A nanobody against a Streptomyces UTRA domain

The target was a UTRA domain-containing protein from Streptomyces, with this sequence: MTAGEPVLRRSRVYRDEHTHAVISHSTSWIPASFAEQLPELVMGKRLSGGTSIDVITRHTGRPVAQRFSSMWARITTPADAGTLEIPEDARAAVIVLTVRVVDTNGMTIEYGVDVGGPGSRWAKEESVG

The starting design was a nanobody: QVQLVESGGGLVQAGASLRLSCAASGSTTFWTTDEMGWYRQAPGKQRELVAAIIFGDGDTNYADSVKGRFTISRDRAKNMVYLQMNSLKPEDTAVYYCNFNREGPFGSINSWGQGTQVTVSS

Predicted structure:
Amino acid sequence: MTAGEPVLRRSRVYRDEHTHAVISHSTSWIPASFAEQLPELVMGKRLSGGTSIDVITRHTGRPVAQRFSSMWARITTPADAGTLEIPEDARAAVIVLTVRVVDTNGMTIEYGVDVGGPGSRWAKEESVG
Amino acid sequence: QVQLVESGGGLVQAGASLRLSCAASGSTTFWTTDEMGWYRQAPGKQRELVAAIIFGDGDTNYADSVKGRFTISRDRAKNMVYLQMNSLKPEDTAVYYCNFNREGPFGSINSWGQGTQVTVSS
Repeated sequence: MTAGEPVLRRSRVYRDEHTHAVISHSTSWIPASFAEQLPELVMGKRLSGGTSIDVITRHTGRPVAQRFSSMWARITTPADAGTLEIPEDARAAVIVLTVRVVDTNGMTIEYGVDVGGPGSRWAKEESVG
Repeated sequence: QVQLVESGGGLVQAGASLRLSCAASGSTTFWTTDEMGWYRQAPGKQRELVAAIIFGDGDTNYADSVKGRFTISRDRAKNMVYLQMNSLKPEDTAVYYCNFNREGPFGSINSWGQGTQVTVSS
């Protein structure tokens, strides 16, 4: 995002269906103009089989050109108690992921920060061929 | 990651009913924000959404062409999703695909079943 531009902030909590424990807490920012043009981004439901990025890029006609990602670990602090629903004095390792998504015009269309709850993991399956 | 197996397709006459089933399995746990649904594709046409359901709150979404005739439901204990298709029309003829979608951090999932043919004769 360019500094000073209006943005829409979205927060989500992802939970295990059975235990309801927090899997991760996600915050993302998108340009506010998309909120007016694409109400589905602000309705709170995703009933399409697509992603927020898919919706935006289809609307603009501009594919994603670059993604800038970082991932690191840290120990929880009392500030995590509310967002991860853990004891205030918990000291557990969590994973943080940030992603900035840029389209072919150089416009940042989404920036996200995700904090995985304790015990969460990143996993990837690749075909080698 | 998530394996999907459809069943229940077949050949029926217009006005009949069918019930499609989709079993979800795999090495992942399911999230309250996970979504399953049915898409269909007729020859020469693009794949289109038919119905979807969100795991946690059970909110549903239907294509306009099937509202009032089709009902999606989920058996949480069995990890099964069903599509009850009533008052079938020849226009409903298509391959129906089960879809599992998770948009989220640390690994998004978009999985498809093999498809099951539904043919509605006039």

Its CDR1 lay along the target's strand around Y14 and R15, and its framework arginines R74 and R76 paired with target E17. CDR2 and nearby framework residues met the target loop from K45 to G49, while CDR3 set F106 among target L97, G116 and W122. Numbering runs sequentially along each chain, without an antibody scheme. All structures and binding effects here were computed, and none was measured. Each variant was built on the best design so far, the incumbent, and compared with it.

On the matter of F30K/W31S, predicted binding suffered. In CDR1, K30 kept the backbone hydrogen bond to target E17, but S31 only grazed target Y14 and I23, against which the tryptophan had rested. Losing that broad nonpolar surface was a plausible cause, although the two mutations could not be separated.

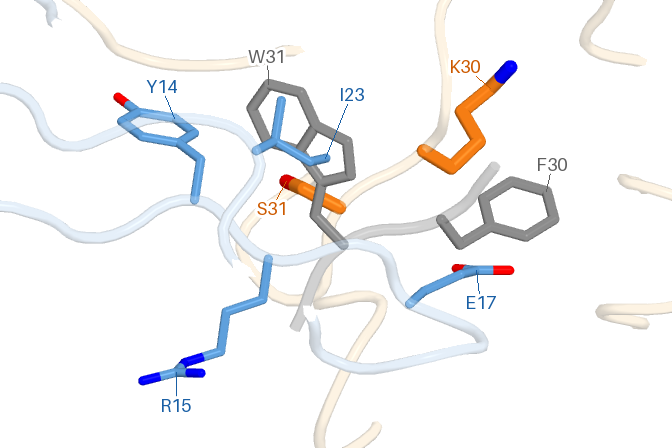
F30K/W31S near target Y14, R15, E17 and I23, with old side chains gray, new ones orange and target residues blue. Each close-up shows one of several predicted models, with close polar atoms joined by dashes; a bond that most other predictions lack is treated as absent in the text.

In the W31Y variant, the binder's modelled hold on the target was stronger. Tyrosine kept the contacts with target Y14 and I23. Elsewhere, binder F30 settled against target E17 and binder F106 gained a backbone hydrogen bond to target D114, while binder T33 and F55 each lost a contact. The smaller ring may have let the loops seat better. This variant became the incumbent.

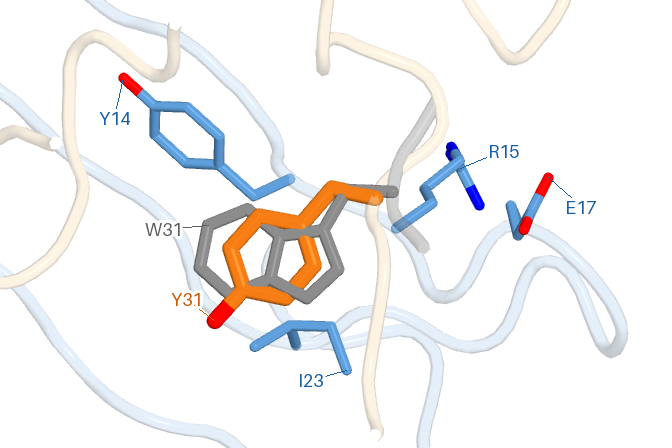
W31Y with target Y14, R15, E17 and I23.

The predicted verdict on T33D was a setback. This CDR1 threonine had only brushed target R12, V13 and Y14, whereas aspartate formed salt bridges with target R12 and R46. Binder P105, however, lost contact with target D114. A charged group must shed water to enter an interface, and the new pairs perhaps did not repay that cost.

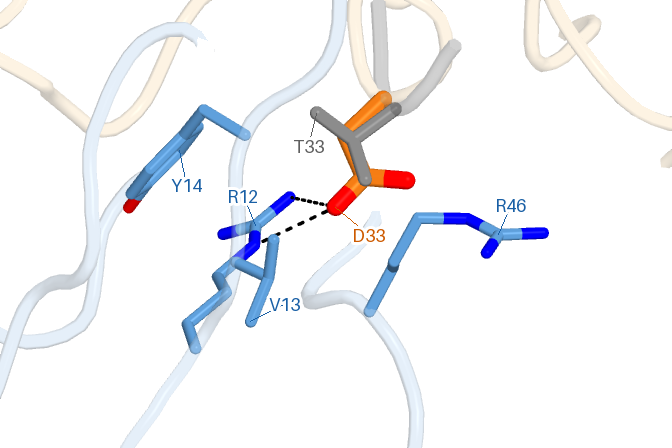
T33D with target R12, V13, Y14 and R46.

For F30Y/D59P, computed binding was on par with that of the incumbent. Y30 met target E17 just as phenylalanine had. In CDR2, proline gave up the aspartate's salt bridge to target K45, while a few contacts appeared elsewhere, including a hydrogen bond from binder N110 to target D54. The bridge was apparently dispensable, or its loss was offset. The incumbent stayed.

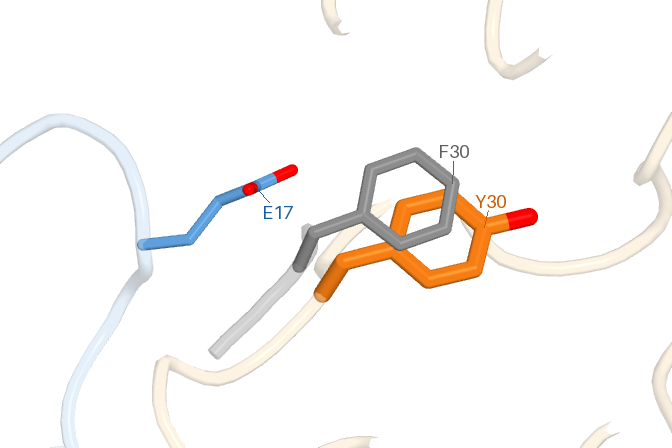
F30Y beside target E17.

In the modelled complex, T60D was an affinity-reducing change. The CDR2 threonine had lain at the fringe of target L47, and with aspartate there the binder backbone hydrogen-bonded to target K45. Across the interface, though, binder R74 lost its salt bridge to target E17, which may have outweighed the gain.

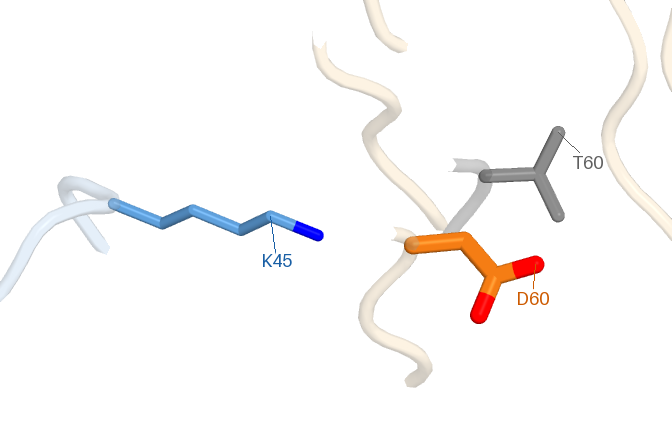
T60D beside target K45.

Y31R/T33L likely made the nanobody a far looser binder than the incumbent, going by the prediction. R31 still lay against target Y14 and I23, and L33 added contact with target R12 and Y14. Yet the binder moved on the target, and its P105 came away from Y14. A charge in place of the ring, or extra bulk at position 33, could have been responsible.

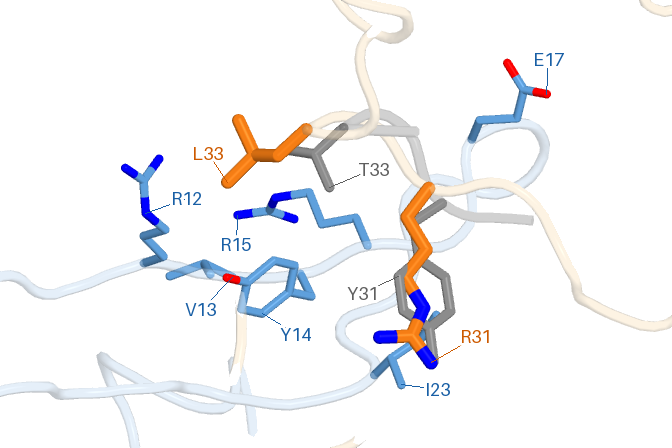
Y31R/T33L with target R12, V13, Y14, R15, E17 and I23.

With F30N/P105I, predicted binding was essentially unaffected. N30 kept the backbone bond to target E17 and added another hydrogen bond to it. In CDR3, the proline had touched target Y14, S24 and D114; isoleucine instead met target V99, E110 and G112 and made a backbone hydrogen bond to target R67. Binder F106 lost its bond to D114. The exchange seemed to balance out, and neither mutation was kept.

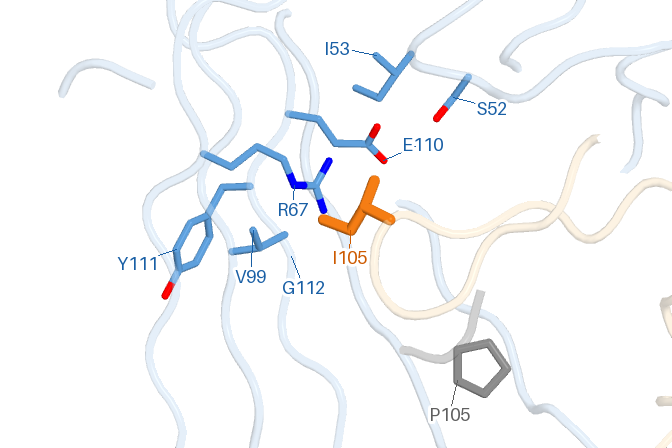
P105I with target S52, I53, R67, V99, E110, Y111 and G112, the old binder overlaid on the new pose.

In the variant carrying F30Y alone, the computed hold on the target was about the same. Both the backbone bond and the contact with target E17 persisted, and the added hydroxyl found no partner on the target. This also suggested that D59P had been roughly neutral in the earlier pair.

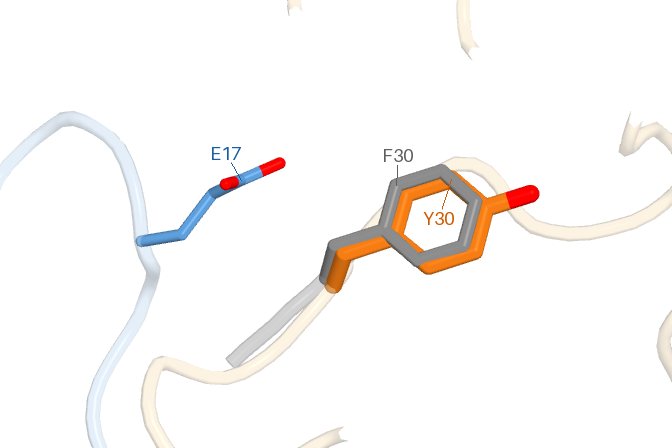
F30Y, as a single mutation, beside target E17.

T32V amounted to a neutral change in predicted binding. Valine preserved this CDR1 position's backbone hydrogen bond to target R15 and its contact with target E17, and also leaned on R15. Threonine and valine have nearly the same branched shape, so the hydroxyl appeared to matter little. The incumbent kept its threonine.

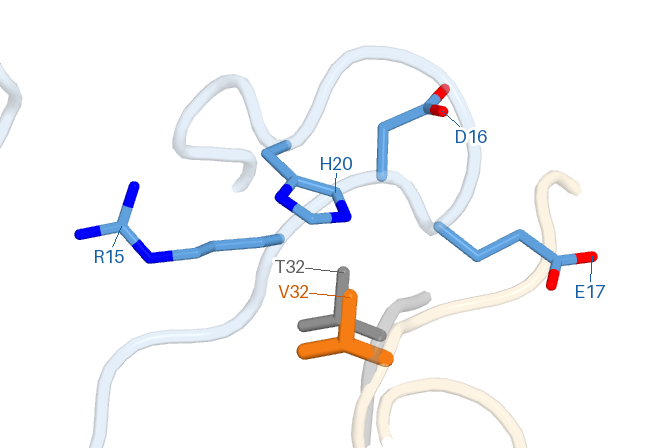
T32V with target R15, D16, E17 and H20.

The Y31E/N61M variant had modelled binding far weaker than the incumbent's. E31 still reached target I23 but no longer Y14, and binder F106 lost its backbone bond to target D114. In CDR2, M61 rested on target L47 as asparagine had. Suspicion fell on trading a ring for a charge at position 31, though methionine could not be cleared.

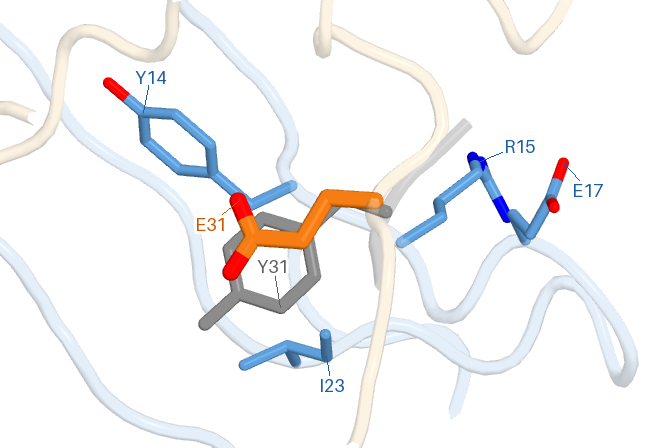
Y31E with target Y14, R15, E17 and I23.

For the complex, N101D was predicted to lower affinity. This CDR3 residue made little contact in either form, skimming target G50 as asparagine and target R46 as aspartate. The clearer change was at binder E103, which lost its hydrogen bonds to target S52. A second negative charge so near E103 may have unsettled the loop.

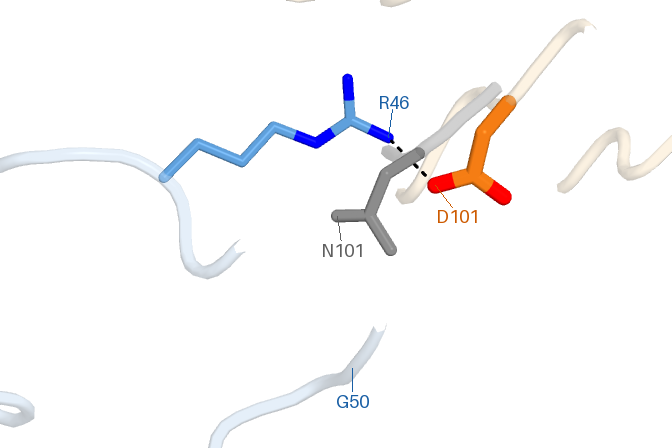
N101D with target R46 and G50.

G107S/S108K was expected to make the nanobody a tighter binder than the incumbent. In CDR3, position 107 had no lasting contact before or after. S108 had merely grazed target T51, but lysine lay along target T51 and I53, hydrogen-bonded to target S52 and formed a salt bridge with target E110. Its long hydrocarbon stem and charged tip seemed well matched to this site, although S107 might also have helped by stiffening the loop. Both mutations were carried forward.

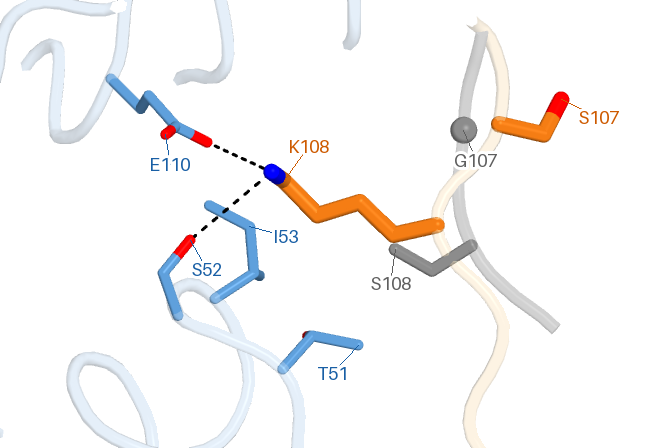
G107S/S108K with target T51, S52, I53 and E110.

As for D59R, predicted binding improved. By this stage the CDR2 aspartate had no steady partner, and arginine only brushed target G44, K45 and L47. Binder N101 even lost a hydrogen bond to the backbone of target G50. The contacts did not explain the gain, but the variant became the incumbent.

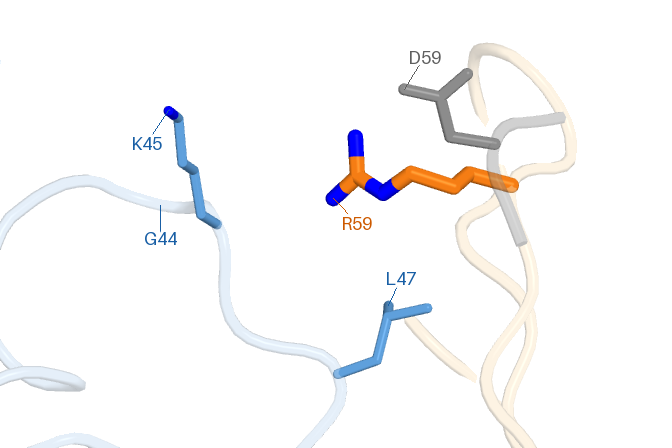
D59R with target G44, K45 and L47.

In the T32N/F55G variant, the modelled hold was much weaker. N32 added a hydrogen bond to the backbone of target R15 but lost contact with target E17, which CDR2 position 55 only skimmed before and after. The binder repositioned, and its E35 and N61 both left target L47. Either the loss of threonine's branched shape or a more flexible CDR2 could have been the cause.

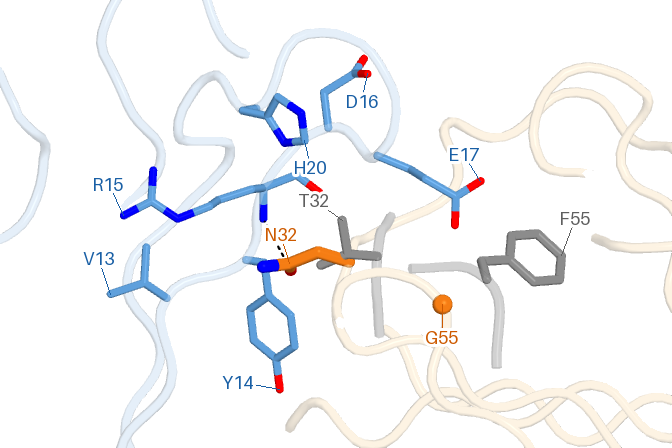
T32N/F55G with target V13, Y14, R15, D16, E17 and H20.

The computed result for N110K was a setback. Asparagine at this CDR3 position had hydrogen-bonded to target D54, and lysine replaced that bond with a salt bridge. The short neutral side chain perhaps fitted better than a long one that had to give up both water and freedom of movement.

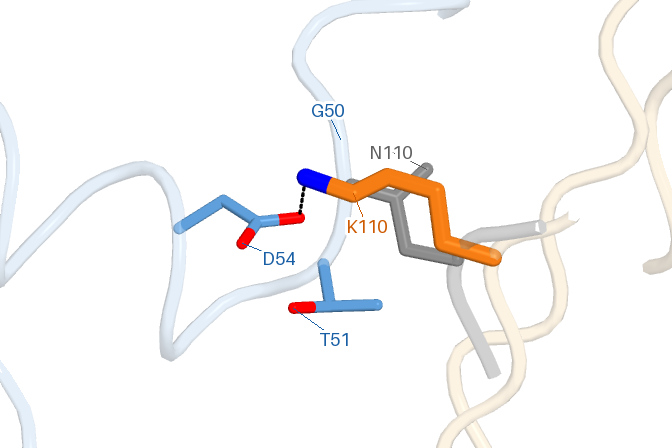
N110K with target G50, T51 and D54.

For F30W/R102N, predicted binding fell far below that of the incumbent. W30 kept the usual contacts with target E17, and CDR3 position 102 remained at the edge of the interface, near target T51. Binder T33 lost contact with target Y14, and binder N101 with target G50. The contacts at the mutated positions did not account for so large a drop, and neither mutation could be singled out.

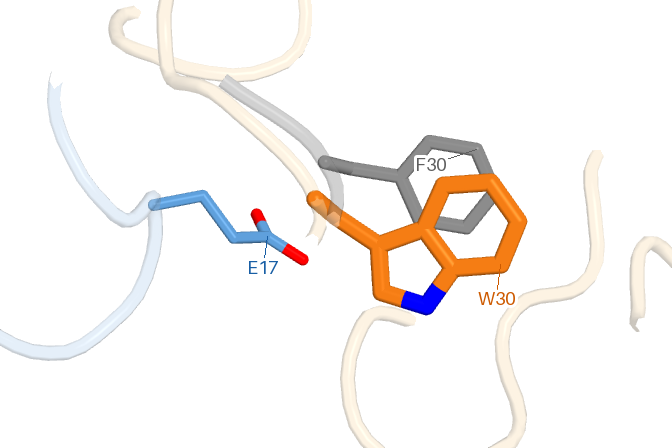
F30W beside target E17.

In the modelled complex, T32Y was a strongly affinity-reducing change. The backbone bond to target R15 survived, but the ring lay against target R15 and H20, and both it and binder F30 were now out of contact with target E17. Since valine had been tolerated, the site seemed to suit a compact, branched side chain.

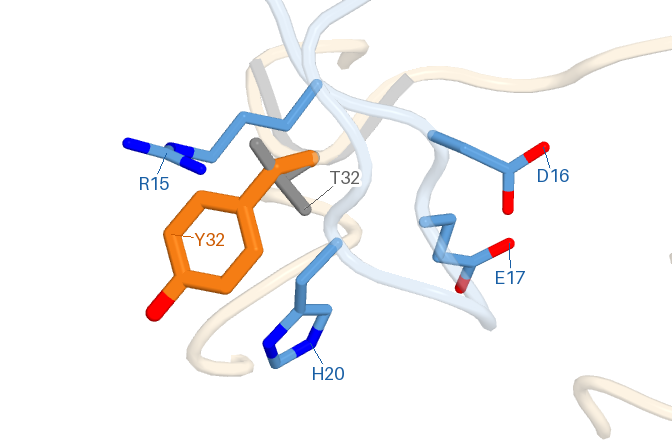
T32Y with target R15, D16, E17 and H20.

The best design overall carried W31Y/D59R/G107S/S108K. It was predicted to bind far better than the starting design, with a confidently modelled interface.

Its sequence was: QVQLVESGGGLVQAGASLRLSCAASGSTTFYTTDEMGWYRQAPGKQRELVAAIIFGDGRTNYADSVKGRFTISRDRAKNMVYLQMNSLKPEDTAVYYCNFNREGPFSKINSWGQGTQVTVSS

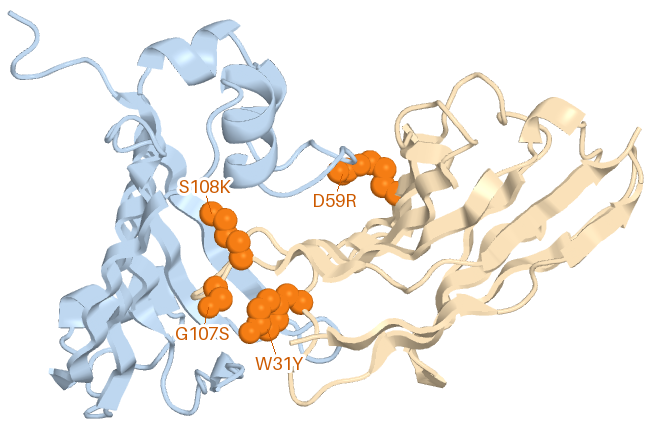
The final complex, with the target pale blue, the binder pale orange and side chains that differ from the start as orange spheres.

For this target, the predictions favored a CDR1 held by backbone hydrogen bonds from positions 30 and 32 to target E17 and R15, with binder R74 and R76 also pairing with E17. Position 30 accepted phenylalanine or tyrosine, and position 32 threonine or valine. Position 31 did best with tyrosine, near target Y14, R15 and I23, and every variant without a ring there fared worse, though each carried a second mutation. Binder E35, I54 and N61 surrounded target L47, and arginine was favored at nearby position 59 for reasons that remained unclear.

In CDR3, the favored arrangement had E103 bonded to target S52 and R10, the aromatic F106 against target L97 and W122, and asparagine at 110 facing target D54. E103 and F106 were never mutated, so their importance was inferred from contacts alone. Lysine at 108, introduced together with S107, reached target E110. The predictions argued against aspartate at binder positions 33, 60 and 101, a bulky ring at 32 and lysine at 110. A new salt bridge was not enough by itself to improve predicted binding.